# Designing a helical minibinder against a Mutator family transposase

The target is a Mutator family transposase from the PVC group, or possibly one domain of it.

Target sequence: MRREEYQMGKRQAPGSKAATGRRGLTEGNAEISVTRSAKPAHPVVRQIAENLAKIDAIRTVKVTRGFLEASSETSGARKRPVAKPGHPTAVGVSLILAEDRKEIQFYEMTSAVKGYGSRMVEAVLNGLPKDWKIFVLMDWSDGFWKVMKRRHRRIVLMS

Starting design, an 84-residue minibinder: MSIIDILIRAKDFIEAKFAQVYDFVEEFVEEVEELRESGEEPSREEVREFRAELREELRDLREDIRRRLKNARKLLRKELRKER

Here is the predicted structure of the unmutated complex.
Amino acid sequence: MRREEYQMGKRQAPGSKAATGRRGLTEGNAEISVTRSAKPAHPVVRQIAENLAKIDAIRTVKVTRGFLEASSETSGARKRPVAKPGHPTAVGVSLILAEDRKEIQFYEMTSAVKGYGSRMVEAVLNGLPKDWKIFVLMDWSDGFWKVMKRRHRRIVLMS
Amino acid sequence: MSIIDILIRAKDFIEAKFAQVYDFVEEFVEEVEELRESGEEPSREEVREFRAELREELRDLREDIRRRLKNARKLLRKELRKER
């Protein structure tokens, strides 16, 4: 059994994604795309996407029907945002959207850089009206979501 | 949390995951249609790359759904004990 159980967020290089060249304006340079199946994006979803795009590490935000994904990295030619837990370098999050019930769920999150997990949670919550509910139905973390629940009582942990 | 709430959230997840794969394929189809409007076809390398990416997307879909349904089963079992 390995005691390196929680290596999400561990990085050797101090580097900031703000140093990523021409596209690397420190704020507001992330691409936000909405696929045809998600058109038009719900105003709350747009606000959350914009909030996530302002985080300096985030380069891509993608909205599909039922999902919002944001990340510092993408994979594949289609630029899918990377959020899989434990990724060695990425900062990213994915959300499941149920707009008709005013609900969202955190699905996956990775943060190779300390502090960005919190910042992504706050970006989402800052765009979420009080009458919307937010859940963590599948807690894959080693305590991160318990800390987030303690800080943000509106989050419902279901596991 | 009710049994129906657990099922609805599992359904939302499954639908969202399939929609991602659908959109992934649609993006490639749109690219091919643009090439054909210019009198071109996708290269063998482009098609092979798309096939490899699709295979990975389907593998990830299977794993994601498996994990989600396992979690949903756990929640359902817990809730059924409460409702007896």

All structures and changes in binding described here are computed predictions, not laboratory measurements.

## The first helix and the target's arginines

The first step puts tyrosine in place of the binder's Glu27, and predicted binding holds steady. The glutamate, in the first helix, forms a salt bridge with the target's Lys62 and lies against Arg78. The tyrosine gives up both and meets the target's Tyr6 as the binder shifts its pose. The exchange brings no net advantage, and the starting design is kept.

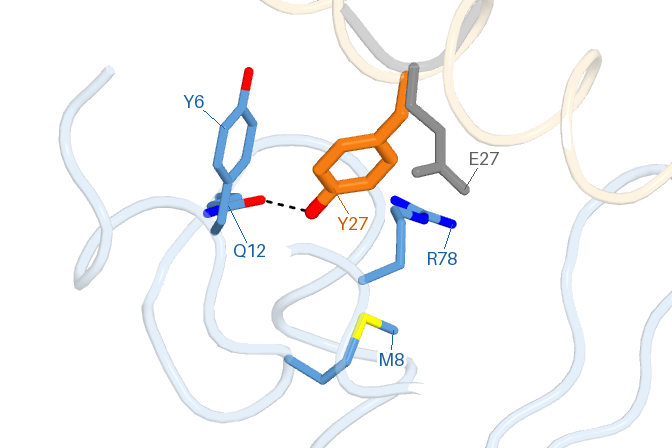
Tyrosine in place of Glu27 near the target's Tyr6 and Arg78, with the old binder superposed on the new pose, the old side chain gray, the new one orange and target residues blue. These views use one predicted model apiece and draw its polar contacts as dashes; a bond that most other predictions lack is treated as absent in the text.

Glutamine in place of the neighbouring Glu26 yields a binder predicted to grip just as firmly as the best design so far. The salt bridge with the target's Arg36 dwindles to a glancing contact once the charge is gone. This ion pair appears dispensable, perhaps because the binder's Glu30 also pairs with Arg36.

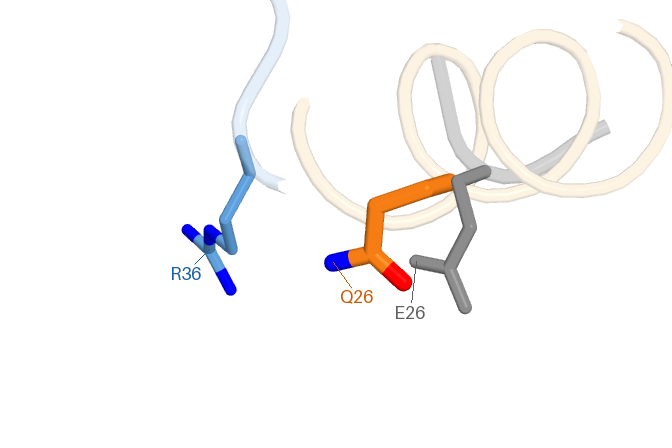
Glutamine in place of Glu26, with the target's Arg36.

Incorporating glutamine in place of Asp12, earlier in the same helix, is not expected to alter affinity. The aspartate pairs with the target's Arg101, whereas the glutamine rests against Ala98 and forms hydrogen bonds with Glu103 and Gln105. These new bonds may offset the lost salt bridge, but they do not earn the substitution a place in the design.

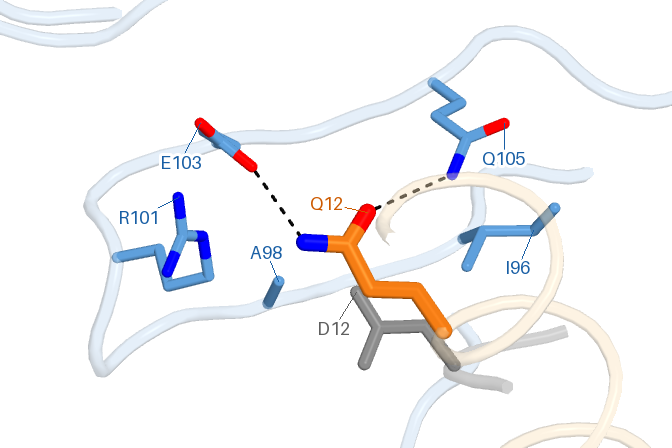
Glutamine in place of Asp12, with the target's Ala98, Arg101, Glu103 and Gln105.

Arginine in place of the binder's Phe28 spares predicted affinity. The phenyl ring lies against the target's Arg78, while the arginine finds no lasting partner. Although aromatic rings often interact well with arginine, this particular contact seems to contribute little.

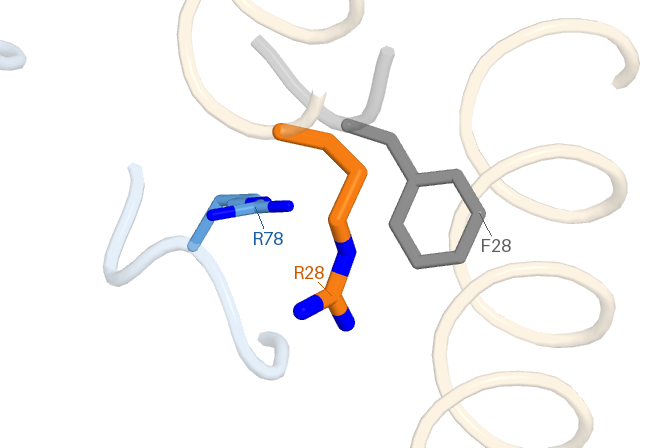
Arginine in place of Phe28, with the target's Arg78.

## Around the target's Met138 and Phe67

With phenylalanine in place of Asn71, in the binder's second helix, the complex is predicted to bind more tightly than the best design so far. The asparagine touches only the target's Met138, whereas the ring covers Leu137 as well. These loop residues are hydrophobic, and a large nonpolar side chain probably shields them from water better than a small amide does. Phe71 is carried forward.

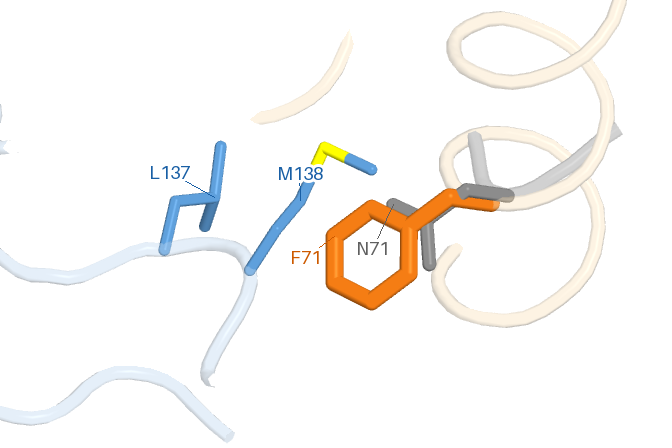
Phenylalanine in place of Asn71, with the target's Leu137 and Met138 and the old binder superposed on the new pose.

For glutamine in place of Ala16, in the first helix, the predicted change in binding is a decrease. Both side chains sit against the target's Gly66 and Phe67, and the glutamine even adds a hydrogen bond to the backbone of Leu97. However, the binder's Gln20 loses its contact with the target's Thr64. A plausible reading is that the helix lies close to the target here, so that extra bulk disturbs the fit more than the new bond helps it. Ala16 stays.

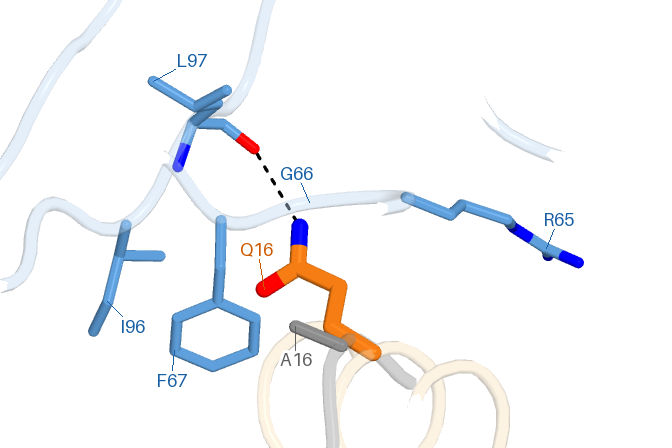
Glutamine in place of Ala16, with the target's Gly66, Phe67 and Leu97.

The next step tries lysine in place of Arg67, in the second helix, and modelled binding holds steady. The arginine touches the target's Trp140 but also brings its positive charge near Lys84. The lysine makes no consistent contact, so a favourable and an unfavourable interaction may be disappearing together.

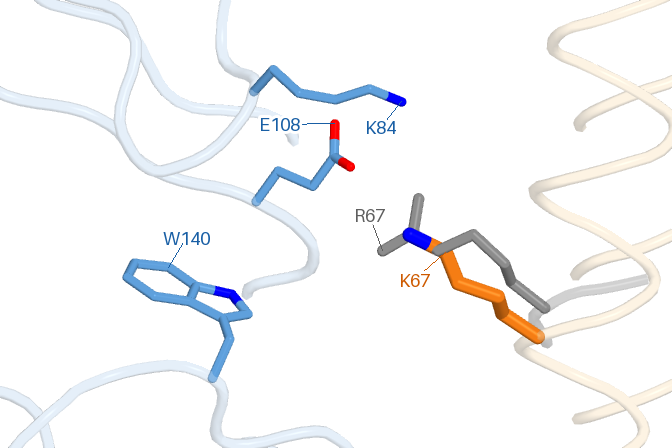
Lysine in place of Arg67, with the target's Lys84, Glu108 and Trp140.

## Glutamates along both helices

Aspartate in place of Glu31, in the first helix, yields a binder expected to hold the target as firmly as the best design so far. The glutamate has no regular partner in that design. The aspartate touches the target's Pro14 and bonds to the backbone of Gly15, while the binder's Glu40 and Glu41 engage the target's Arg11. This region near the target's N-terminus may be too mobile for such contacts to pay.

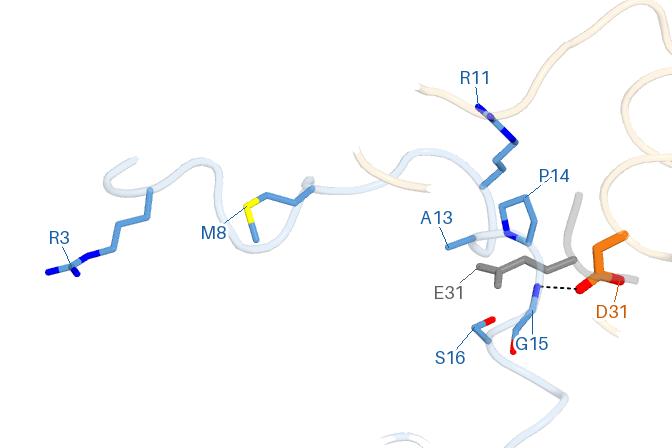
Aspartate in place of Glu31, with the target's Arg11, Pro14 and Gly15.

Incorporating tyrosine in place of Glu46, in the second helix, should leave affinity unchanged according to the prediction. Neither side chain makes a persistent contact with the target, so the added ring has no evident surface to cover.

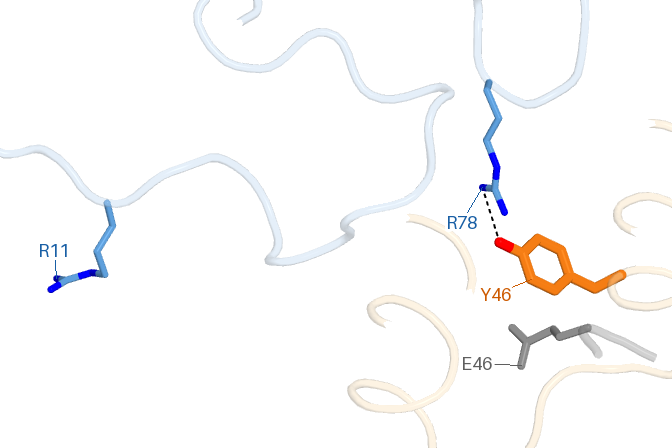
Tyrosine in place of Glu46, with the target's Arg11 and Arg78.

Lysine in place of Glu57, further along that helix, compromises predicted affinity. The glutamate forms salt bridges with the target's Arg78 and Arg80. The lysine loses them and sets a positive charge beside Arg80, and the binder's Phe13 also parts from the target's Phe67. Turning attraction into repulsion at this basic loop is the likely cause, and Glu57 is retained.

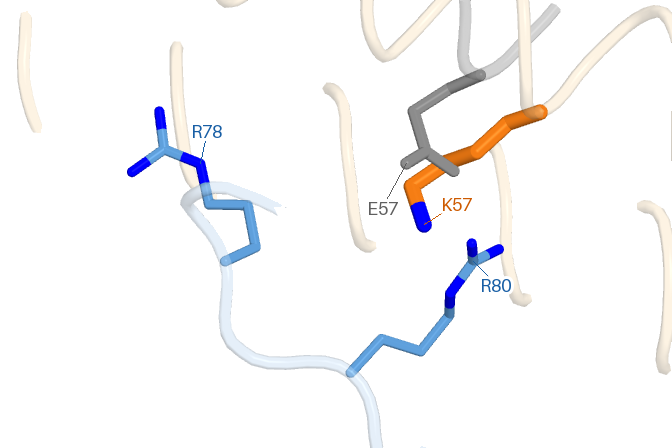
Lysine in place of Glu57, with the target's Arg78 and Arg80.

With tyrosine in place of Glu49, also in the second helix, the complex is computed to bind as tightly as the best design so far. The glutamate has no settled contact, while the ring reaches the target's Tyr6 and Ala77. As at position 27, meeting Tyr6 brings no clear benefit, and the substitution is set aside.

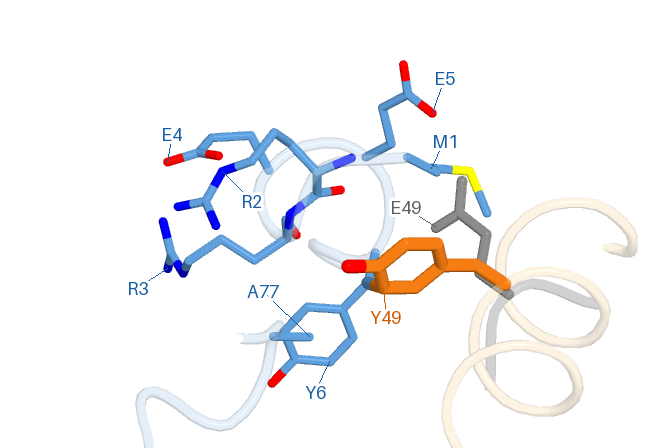
Tyrosine in place of Glu49, with the target's Tyr6 and Ala77.

## The margins and middle of the interface

For glutamate in place of the binder's Arg67, the prediction shows essentially no change in binding. The glutamate touches the target's Met138, and the arginine's contact with Trp140 and its proximity to Lys84 both vanish. Since arginine, lysine and glutamate all fare alike, charge seems to matter little at this position.

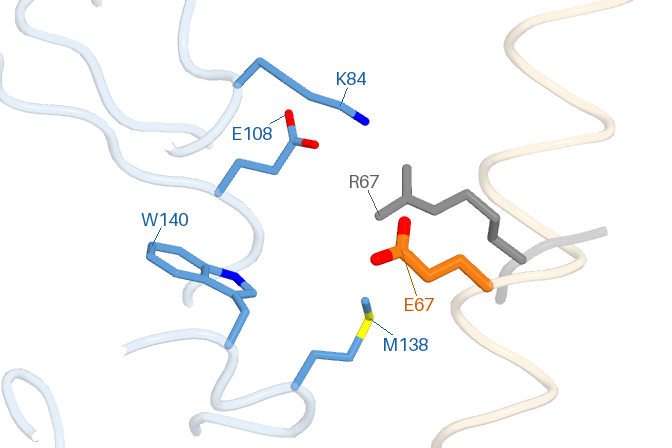
Glutamate in place of Arg67, with the target's Lys84, Met138 and Trp140.

Isoleucine is then tried in place of Leu35, late in the first helix, and predicted binding stays level. Neither isomer engages the target consistently, so moving the branch point has little to act on at the interface.

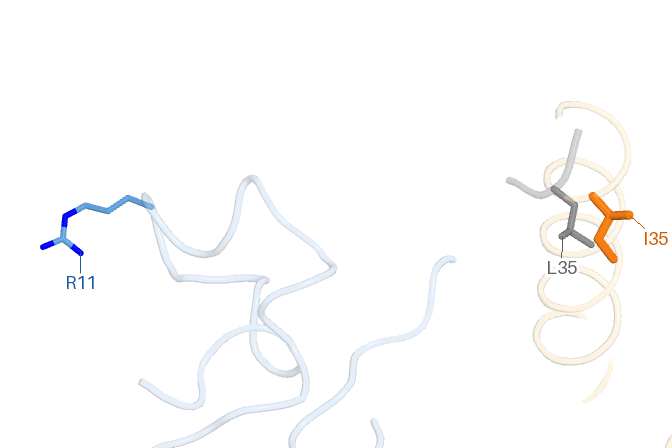
Isoleucine in place of Leu35, with the target's Arg11.

Isoleucine in place of the binder's Glu46 yields a design modelled to grip just as firmly as the best design so far. Like the glutamate and the earlier tyrosine, it remains without a stable partner. Elsewhere the binder's Glu26 loses its salt bridge with the target's Arg36, again at no apparent cost.

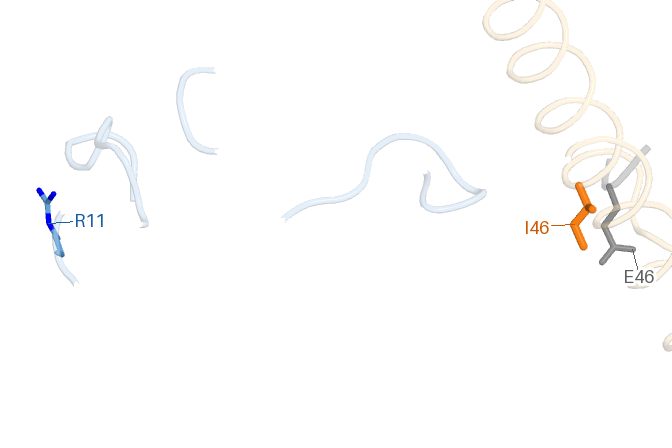
Isoleucine in place of Glu46, with the target's Arg11.

Incorporating asparagine in place of Gln20, in the middle of the first helix, is expected to reduce affinity. The glutamine lies against the target's Thr64 and Phe67, forms hydrogen bonds with Glu69 and Arg80, and makes a backbone hydrogen bond with Arg78. The asparagine manages only a hydrogen bond to Thr64. It carries the same amide on a chain one methylene shorter, which suggests that reach is what sustains this network. Gln20 remains.

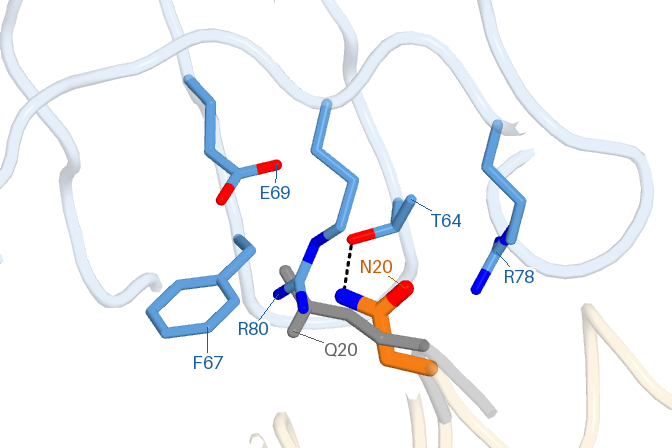
Asparagine in place of Gln20, with the target's Thr64, Phe67, Glu69, Arg78 and Arg80.

## The second helix against the target's strands and loops

Tyrosine in place of the binder's Arg68 boosts predicted affinity. The arginine touches only the target's Met138. The tyrosine extends across Ile96, Tyr107, Leu137 and Met138 and forms a hydrogen bond with Gln105, while the binder's Phe71 lets go of Leu137. An aromatic ring with a polar tip seems well matched to this mostly hydrophobic surface, where the target's strands meet a loop. Tyr68 joins Phe71 in the best design so far.

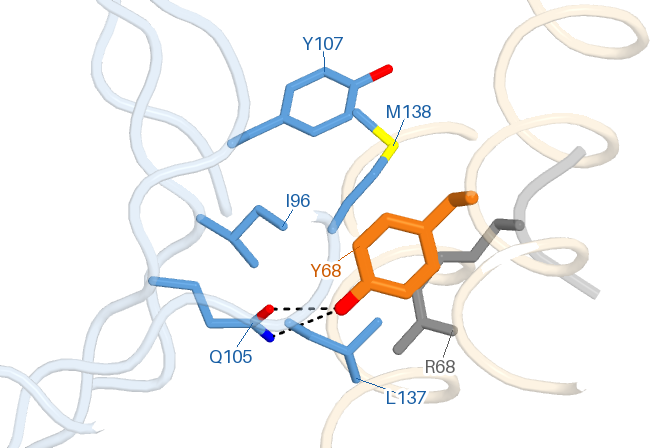
Tyrosine in place of Arg68, with the target's Ile96, Gln105, Tyr107, Leu137 and Met138.

With leucine in place of this Tyr68, the complex is predicted to bind less tightly than the best design so far. Leucine keeps only the contact with the target's Met138, much as arginine did. Hydrophobicity alone therefore appears insufficient, although the comparison cannot separate the value of the ring from that of its hydroxyl group. Tyr68 is kept.

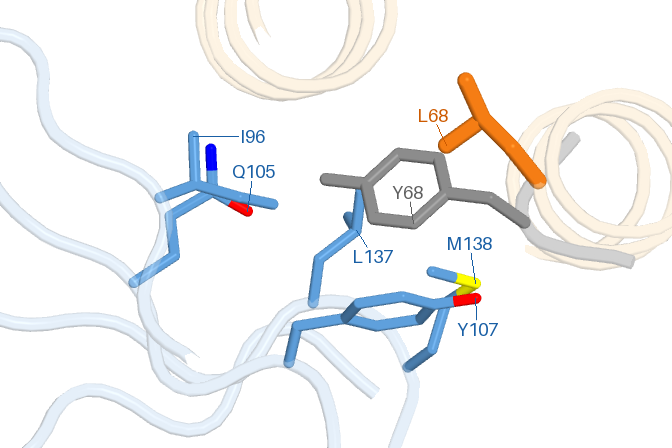
Leucine in place of Tyr68, with the target's Ile96, Gln105, Tyr107, Leu137 and Met138.

For isoleucine in place of Leu75, further along the second helix, the computed change in binding is negligible. Both side chains nestle against the target's Leu137, Met158 and Ser159. This patch apparently accepts either branched shape, and the leucine stays.

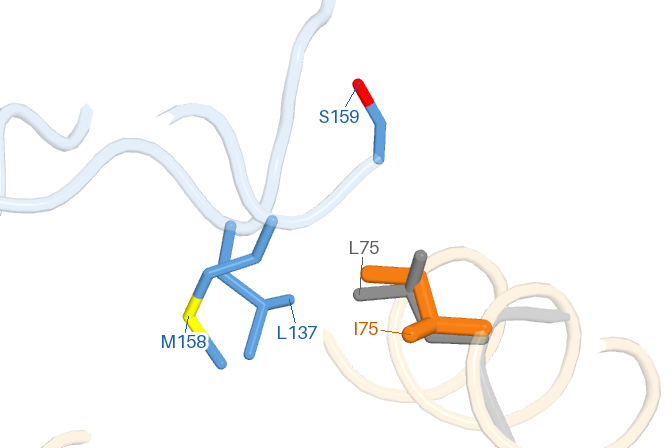
Isoleucine in place of Leu75, with the target's Leu137, Met158 and Ser159.

## What the target asks of a binder

The best design overall carries phenylalanine in place of Asn71 and tyrosine in place of Arg68. It is predicted to bind far better than the starting design, and its interface is modelled with confidence.

Final sequence: MSIIDILIRAKDFIEAKFAQVYDFVEEFVEEVEELRESGEEPSREEVREFRAELREELRDLREDIRRYLKFARKLLRKELRKER

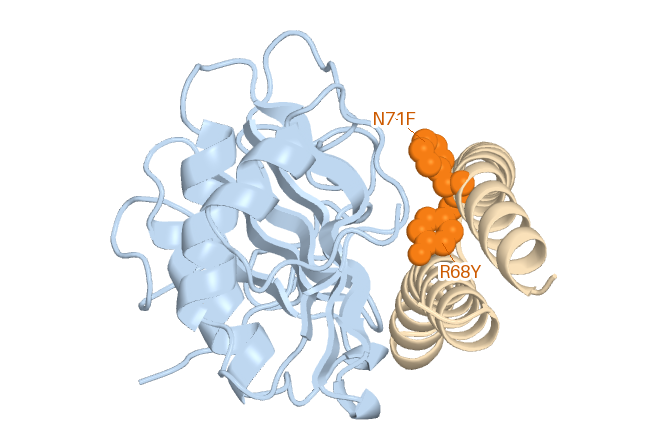
The whole final complex, with the target pale blue, the binder pale orange and the side chains that differ from the start as orange spheres.

The predictions favour aromatic side chains where the second helix meets the target's hydrophobic surface. Tyrosine at binder position 68 spans Ile96, Tyr107, Leu137 and Met138 and bonds to Gln105. Phenylalanine at 71 lies, in the final complex, against the target's Met138, Asp139 and Trp140, and either leucine or isoleucine serves at 75. The binder's Phe13 covers the target's Phe67, Ile96 and Tyr107, though no step tests its importance.

Elsewhere the predictions favour a close match of size and charge: a small residue at binder position 16 against the target's Gly66 and Phe67, glutamine at 20 to reach Glu69 and Arg80, and an acidic residue at 57 facing the loop that carries Arg78 and Arg80. Positions 12, 26, 27, 28, 31, 35, 46, 49 and 67 tolerate the substitutions tried, and new contacts with the target's N-terminal region bring no clear return. What the predictions advise against is added bulk at 16, a shortened side chain at 20, a positive charge at 57, and exchanging the tyrosine at 68 for a smaller aliphatic residue.